# Side-chain substitutions in a minibinder against the ribonuclease P protein

The target is the protein component of ribonuclease P from Burkholderiaceae, part of the enzyme that trims the 5′ leader from precursor tRNAs.

Target sequence: MGLDPLRAQAAFPKAARLLKTDEFSSVFRLRPWRRSAHFVVYARPTGHEARLGLVIGKKFAPRATTRNLVRRIAREAFRVRRAEFGGWDILLRLHARFDKTAFPSAASPLLKALCRTEIEELLTKTAREIARRQSAPVHNGTAHD

The starting design, a helical minibinder of 72 residues: QEEEYLLKERIELTLDVFDEFGIPDTPELRKLVEKIAKDEKKEEEVEEYFKKDENVSDYEFIKAFVEFLKNQ

Predicted complex (target, then binder):
Amino acid sequence: MGLDPLRAQAAFPKAARLLKTDEFSSVFRLRPWRRSAHFVVYARPTGHEARLGLVIGKKFAPRATTRNLVRRIAREAFRVRRAEFGGWDILLRLHARFDKTAFPSAASPLLKALCRTEIEELLTKTAREIARRQSAPVHNGTAHD
Amino acid sequence: QEEEYLLKERIELTLDVFDEFGIPDTPELRKLVEKIAKDEKKEEEVEEYFKKDENVSDYEFIKAFVEFLKNQ
């Protein structure tokens, strides 16, 4: 009754989830990379397969339906683009409430479209920055030949 | 300026992570987080004190972390 078996498939592997690792303490060292009206993206290099962390708090999205909608959108957008973030941890944080007048339903099509647009744009900007950093000349201090 | 902006972002991010794991953003917790965020040495002490065990849930780890901060 609670779970839809066809949708219970693991679309987002455990290894891709940032906040399920022993690296939580590093949250104090994250720096914001990009912002949208409702989200902030943070990133840090790890040298490992990309992981996504989500901070979708109750103070900005009080209804669980809304939080789950945002998490689903973010995880799916990241999953299909995961290769673009290789070597990095990405954290997405909700930092503003959705206007209840503009988005009266907890999971309206308008809210879904807004979140998809903002999250996709942030991921694109983040991927471009990662690509730029990976093509930049490496300082000759640690890798010798 | 930039230093103050980054400090604010660190504080808010930390509190939002706690909220995500069910630890409410209270004035008391906020004071503790601000104290740690302003003191790089204390932040390092917190990190060194805790190493996340794979057998401990994120919630249990966060609760222990908050209790540690309260005793600082």
């Amino acid at each position: 009754m609670g779970l839809d078996p066809l949708r219970a498939q693991a679309a987002f592997p455990k290894a891709a989830r940032l906040l399920k690792t022993d690296e939580f303490s590093s949250v104090f060292r994250l720096r914001p990379w990009r912002r949208s009206a409702h989200f902030v993206v943070y990133a840090r290099p790890t040298g490992h397969e990309a992981r996504l962390g989500l901070v979708i708090g109750k103070k900005f999205a009080p209804r669980a339906t809304t939080r789950n909608l945002v998490r689903r959108i973010a995880r799916e957008a990241f999953r299909v683009r995961r290769a673009e973030f290789g070597g990095w941890d990405i954290l997405l944080r909700l930092h503003a409430r959705f206007d209840k007048t503009a988005f009266p339903s907890a999971a309206s099509p308008l809210l879904k479209a807004l979140c998809r647009t903002e999250i996709e744009e942030l991921l694109t900007k983040t991927a471009r920055e990662i690509a730029r950093r990976q093509s930049a000349p490496v300082h000759n201090g640690t890798a010798h030949d | 300026q930039e230093e103050e902006y980054l400090l604010k972002e660190r504080i808010e991010l930390t509190l939002d992570v706690f909220d995500e794991f069910g630890i409410p953003d209270t004035p008391e917790l906020r004071k503790l987080v601000e104290k740690i965020a302003k003191d790089e040495k204390k932040e390092e002490e917190v990190e060194e004190y805790f190493k996340k065990d794979e057998n401990v849930s994120d919630y249990e780890f966060i609760k222990a972390f908050v209790e540690f901060l309260k005793n600082q």

The site on the target includes a helix carrying Thr21, Phe24 and Ser25, and the following loop, from Val27 to Pro32. Nearby strands contribute Arg35, Tyr42, Val55 and Arg93, and another loop runs from Ile56 to Phe60. The surface therefore mixes hydrophobic side chains with positive charges.

All structures and binding outcomes here come from computation, not from experiment. Each step makes one or two substitutions in the template, meaning the best design up to that point, and is judged against it.

## Step 1: Phe61 to Tyr

Binder Phe61, in helix 4, rests against target Phe24, and tyrosine adds a hydroxyl to its ring. The variant ranks about the same, so the template stays. Tyr61 keeps the same contact, which suggests that the hydroxyl neither helps nor gets in the way.

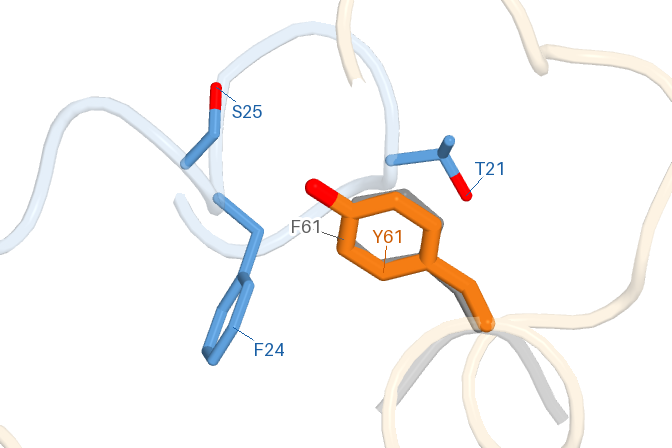
Phe61 to Tyr near target Thr21, Phe24 and Ser25, with the old binder laid onto the new pose, the old side chain gray, the new one orange and target residues blue. Here and below, any dashes link polar atoms that lie close in one sampled model; only those that persist from model to model count as bonds in the text.

## Step 2: Glu43 to Met

In helix 3, binder Glu43 lies against the ring of target Phe28. With methionine there, the modelled interaction gets stronger, and Met43 enters the template.

Met43 touches the same ring, and a flexible, nonpolar side chain probably suits it better than a carboxylate does. The pose also shifts: binder Tyr5, Leu6 and Asp19 gain contacts with target Pro32, Arg31 and Gly57 respectively, while binder Phe18 leaves target Phe24. Some of the benefit may come from that adjustment.

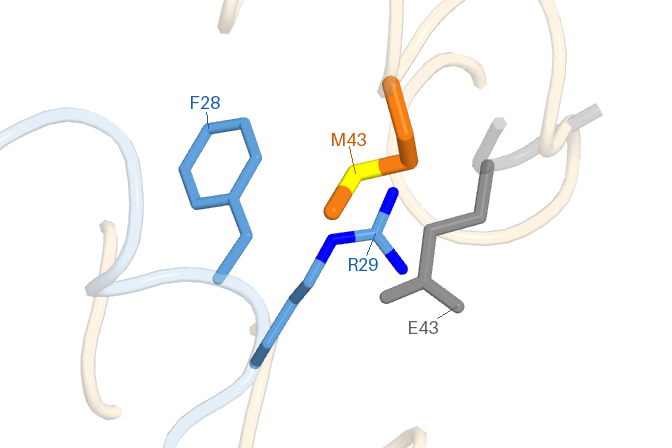
Glu43 to Met beside target Phe28 and Arg29.

## Step 3: Glu9 to Arg and Asp19 to Ala

Both positions are in binder helix 1. Glu9 forms salt bridges with target Arg35 and Arg93, hydrogen-bonds to Tyr42 and touches Pro32. Asp19 sits against target Gly57 and hydrogen-bonds to the backbone of Lys58 and Lys59.

The double variant ranks far lower and is dropped. It has no reliable pose from which to read new contacts. Arginine would bring like charges together and alanine cannot make the side-chain hydrogen bonds, but this step cannot separate the two effects.

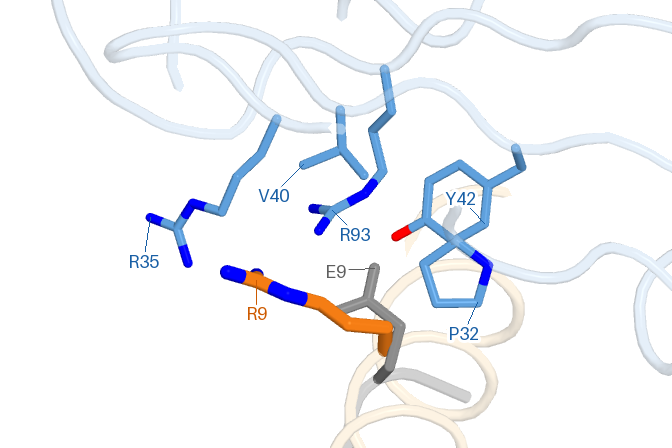
Glu9 to Arg among target Pro32, Arg35, Val40, Tyr42 and Arg93.

## Step 4: Asp16 to Met

Binder Asp16, midway along helix 1, forms salt bridges with target Lys59 and Arg93. The methionine variant is a much poorer predicted binder and is not kept. The model no longer places it with confidence, probably because a neutral side chain leaves both positive groups without this partner.

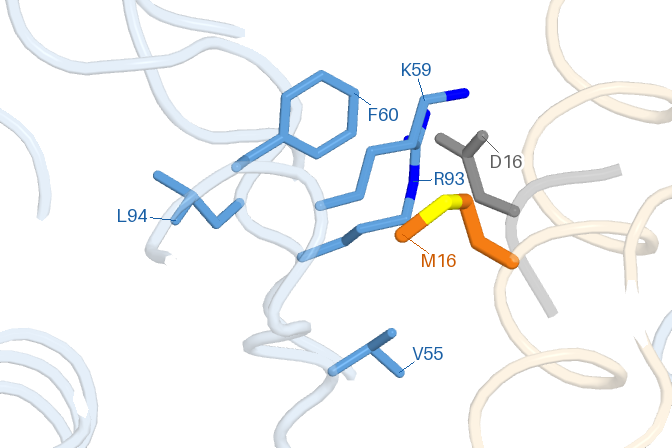
Asp16 to Met with target Val55, Lys59, Phe60, Arg93 and Leu94.

## Step 5: Leu6 to Ala and Phe61 to Tyr

Binder Leu6, early in helix 1, leans on target Arg31, while binder Phe61 has no consistent partner in this template. Together the substitutions are predicted to impair binding, so neither is adopted.

The resulting pose is uncertain. Since Tyr61 is neutral in step 1, suspicion falls on the shortened side chain at position 6. That earlier comparison uses a different template, though, so the attribution is tentative.

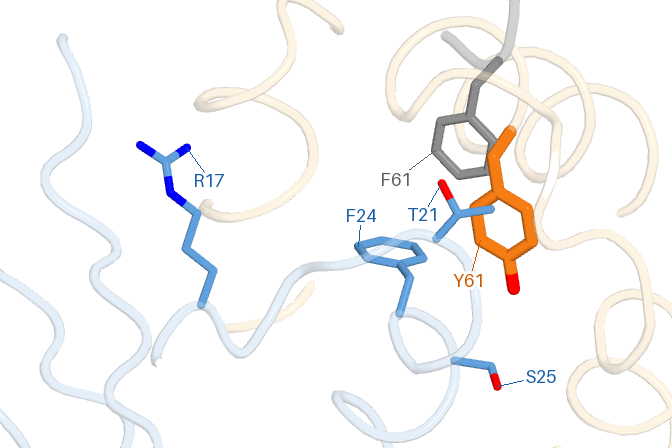
Phe61 to Tyr near target Arg17, Thr21, Phe24 and Ser25.

## Step 6: Leu13 to Phe

From helix 1, binder Leu13 reaches a patch formed by target Val27, Leu30, Tyr42 and Leu91. Phenylalanine leaves predicted binding essentially unchanged, and the template keeps leucine.

The ring gives up target Leu30 but adds Phe28 and Arg93. Other contacts are traded too, with binder Val17 moving onto target Phe28 as binder Arg10 and Met43 leave it. There seems to be room for the larger residue, but no net advantage.

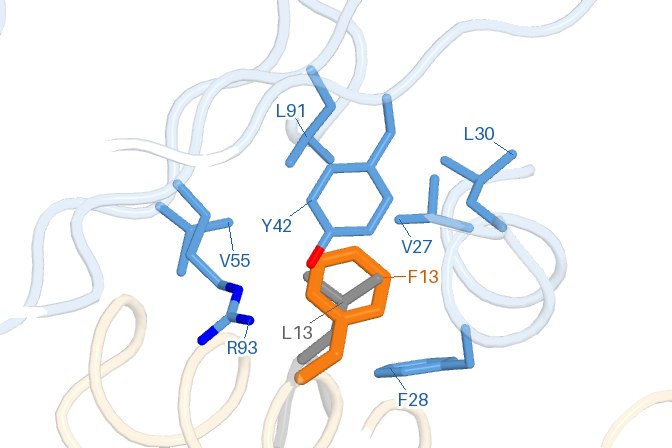
Leu13 to Phe among target Val27, Phe28, Leu30, Tyr42, Val55, Leu91 and Arg93.

## Step 7: Glu20 to Arg

Binder Glu20, late in helix 1, touches target Val55, hydrogen-bonds to the Ile56 backbone and forms a salt bridge with Arg71. Reversing its charge is predicted to improve binding, and Arg20 is carried forward.

Arg20 retains only the contact with target Val55, so the contacts do not explain the gain. A salt bridge in a modelled structure is evidently not always worth preserving.

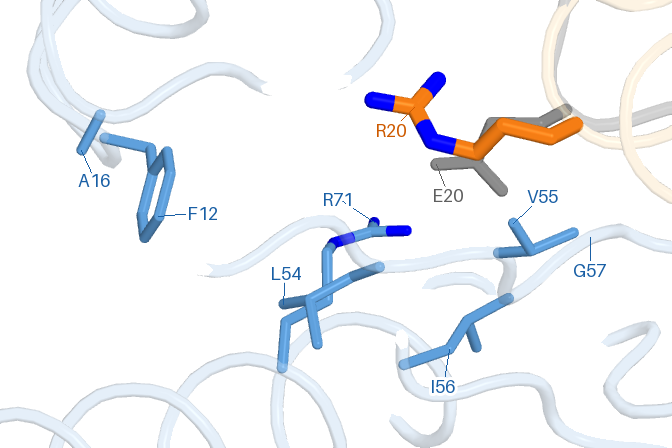
Glu20 to Arg with target Phe12, Ala16, Leu54, Val55, Ile56, Gly57 and Arg71.

## Step 8: Arg20 to Val

Valine replaces binder Arg20, whose long side chain lies on target Val55. The ranking hardly moves, and arginine stays.

Val20 touches target Val55 and Ile56, while binder Phe50 loses target Thr21. Apparently a positive charge is not required at position 20, and nonpolar packing can serve about as well.

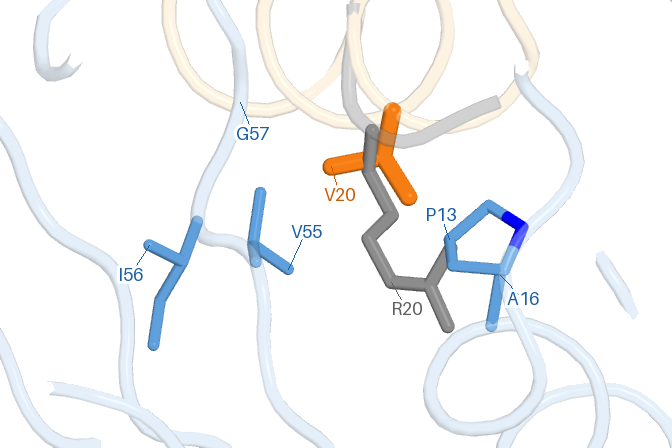
Arg20 to Val near target Pro13, Ala16, Val55, Ile56 and Gly57, with the old binder laid onto the new pose.

## Step 9: Arg10 to Asn

Binder Arg10, in helix 1, only grazes target Phe28. With asparagine the design ranks lower, and the template is unchanged.

Asn10 sits against target Phe28 and hydrogen-bonds to the backbone of Phe28 and Leu30. Binder Phe61 and Phe65 also gain contacts, so the interface alone does not account for the decline. One possibility is that asparagine, a weaker helix former than arginine, unsettles helix 1.

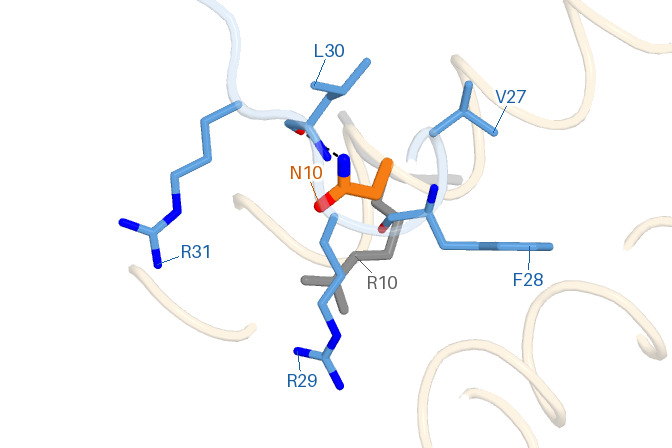
Arg10 to Asn beside target Val27, Phe28, Arg29, Leu30 and Arg31.

## Step 10: Leu13 to Ile and Glu47 to Leu

In this template binder Leu13 contacts target Tyr42. Binder Glu47, in helix 3, touches target Ser25 and forms a salt bridge with Arg29. The modelled interaction gets much weaker, and both substitutions are discarded.

Ile13 touches target Val27, Tyr42 and Arg93, and Leu47 touches target Phe24 and Ser25. Binder Glu44 takes over the salt bridge to target Arg29, but binder Phe50 loses target Thr21 and Ser25. Disturbed packing along helix 3 or a poor fit of the branched isoleucine could be responsible, and neither substitution is tested alone.

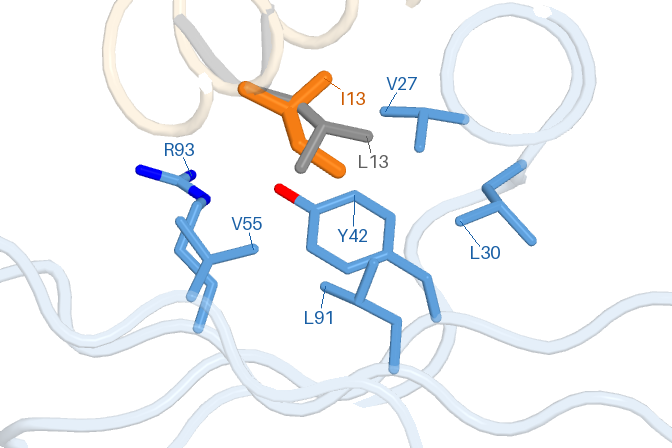
Leu13 to Ile among target Val27, Leu30, Tyr42, Val55, Leu91 and Arg93.

## Step 11: Arg20 to Gln

Binder Arg20, resting on target Val55, becomes a neutral, polar glutamine. This is a poorer predicted binder, so the template retains arginine.

Gln20 keeps that contact and hydrogen-bonds to the backbone of target Leu54 and Ile56, while binder Asp25 and Phe50 lose contacts with target Lys59 and Thr21 respectively. Both glutamine and glutamate bond to the target's Ile56 backbone, and both rank below arginine. Perhaps those bonds do not repay the cost of stripping water from the polar groups.

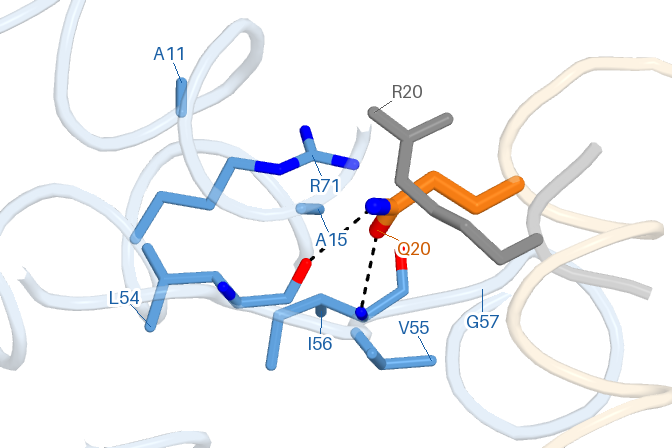
Arg20 to Gln with target Ala11, Ala15, Leu54, Val55, Ile56, Gly57 and Arg71.

## Step 12: Asp19 to Glu

Binder Asp19 nestles against target Gly57 and Lys59, hydrogen-bonding to the backbone of Lys58 and Lys59. Glutamate keeps the charge and adds a methylene. The variant ranks far lower and is set aside.

Glu19 makes no lasting contact with the target. Binder Val17 also leaves target Val55, and binder Asp25 stops packing against target Lys59. Backbone hydrogen bonds demand precise geometry, so the longer side chain probably overshoots the spot that aspartate reaches.

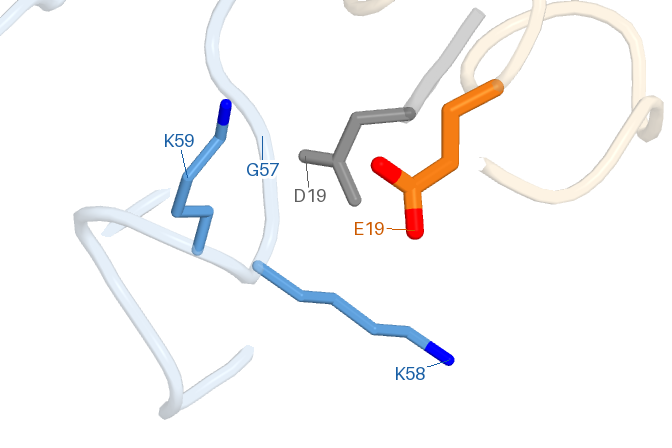
Asp19 to Glu beside target Gly57, Lys58 and Lys59.

## Step 13: Glu9 to Arg

This time binder Glu9 is replaced on its own. It touches target Pro32, hydrogen-bonds to Tyr42 and pairs with Arg35 and Arg93. Arginine is predicted to impair binding severely, and Glu9 stays.

No dependable pose emerges. The likely cause is repulsion from the target arginines, on top of the lost salt bridges. This substitution could be enough to explain step 3, which leaves the effect of Ala19 unknown.

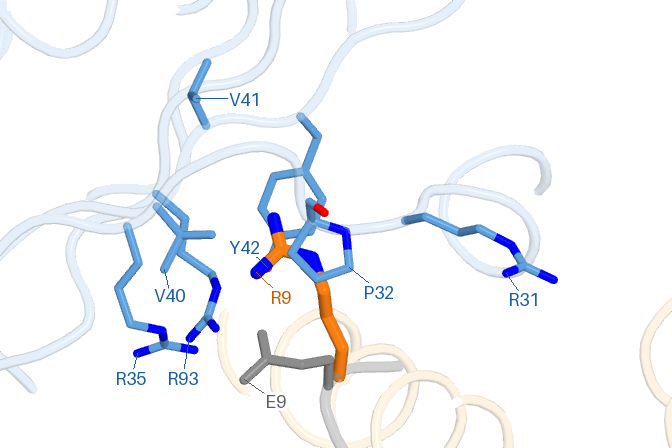
Glu9 to Arg near target Arg31, Pro32, Arg35, Val40, Val41, Tyr42 and Arg93, with the variant laid onto the earlier design's pose.

## Step 14: Phe50 to Pro and Phe61 to Met

Binder Phe50, in helix 3, covers target Thr21 and Ser25, and binder Phe61 now touches Thr21 as well. The pair yields a much poorer predicted binder and is not carried forward.

Pro50 has no stable target contact, while Met61 touches target Thr21 and Phe24. Along helix 1, binder Leu6, Glu12 and Asp19 all lose contacts. Proline removes a large ring and tends to disrupt helices, making it a plausible cause, but a contribution from Met61 cannot be excluded.

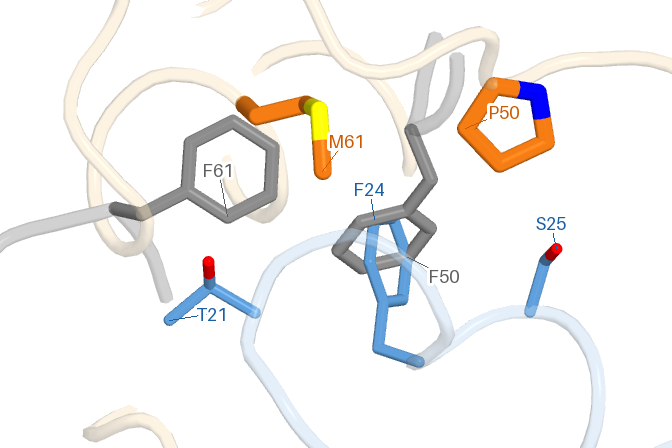
Phe50 to Pro and Phe61 to Met beside target Thr21, Phe24 and Ser25.

## Step 15: Phe65 to Met

Binder Phe65, in helix 4, has no persistent target contact in this template. With methionine the modelled interaction is about as strong as before, and the template stands.

Met65 reaches target Phe24, and binder Ile36 gains target Phe28 as binder Thr14 loses it. Position 65 appears peripheral enough to accept either hydrophobic side chain.

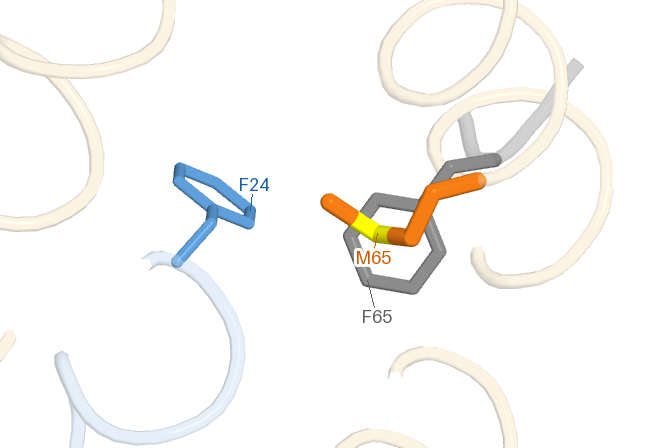
Phe65 to Met beside target Phe24.

## Step 16: Val17 to Ile and Glu54 to Lys

Binder Val17, in helix 1, contacts target Phe24 and Val55. Binder Glu54 lies in a loop, with no regular partner on the target. The variant ranks higher, and both substitutions join the template.

Ile17 spans target Phe28 and Val55, Lys54 hydrogen-bonds to target Thr21, and binder Phe21 gains a contact with target Lys20. Fuller hydrophobic packing, the new hydrogen bond or both may be responsible.

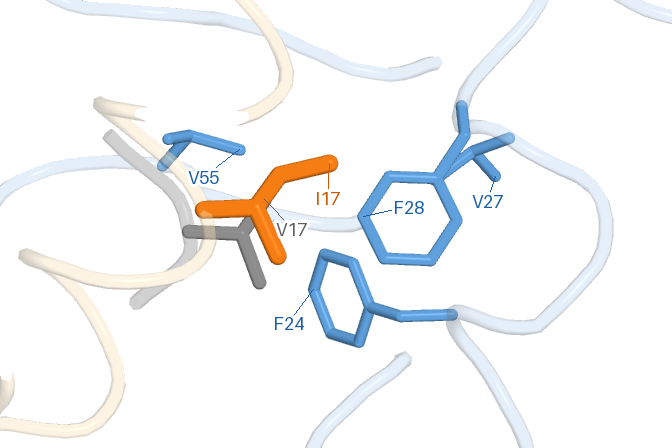
Val17 to Ile among target Phe24, Val27, Phe28 and Val55.

## The resulting design

The best design overall carries Val17 to Ile, Glu20 to Arg, Glu43 to Met and Glu54 to Lys. It is a far better predicted binder than the starting design, and its interface is modelled with confidence.

Its sequence: QEEEYLLKERIELTLDIFDRFGIPDTPELRKLVEKIAKDEKKMEEVEEYFKKDKNVSDYEFIKAFVEFLKNQ

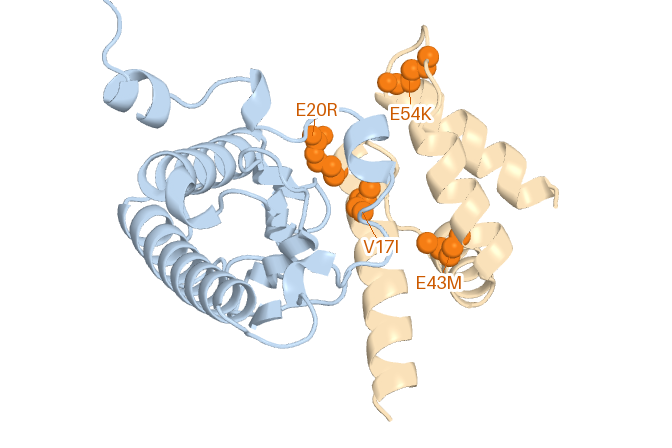
The whole final complex, with the target pale blue, the binder pale orange and the side chains that differ from the start shown as orange spheres.

## What this target wants from a binder

The predictions favor well-placed acidic side chains along binder helix 1. Glu9 pairs with target Arg35 and Arg93, Asp16 pairs with target Lys59 and Arg93, and the short Asp19 fits the backbone of target Lys58 and Lys59. Reversing the charge at 9, putting methionine at 16 or lengthening 19 each carries a large predicted penalty.

Around target Phe28, the predictions favor nonpolar packing, most clearly from methionine at binder position 43. Position 13 accepts leucine or phenylalanine, and Ile17 is favored in combination with Lys54. Beside target Val55, binder position 20 does best with arginine or valine and less well with glutamate or glutamine. Binder positions 61 and 65 tolerate tyrosine and methionine respectively.

Binder Leu6, Glu47 and Phe50 are sensible to keep, although the evidence comes only from paired substitutions. Avoid choosing a residue just because it adds hydrogen bonds: Asn10 and Gln20 both do, and both weaken predicted binding.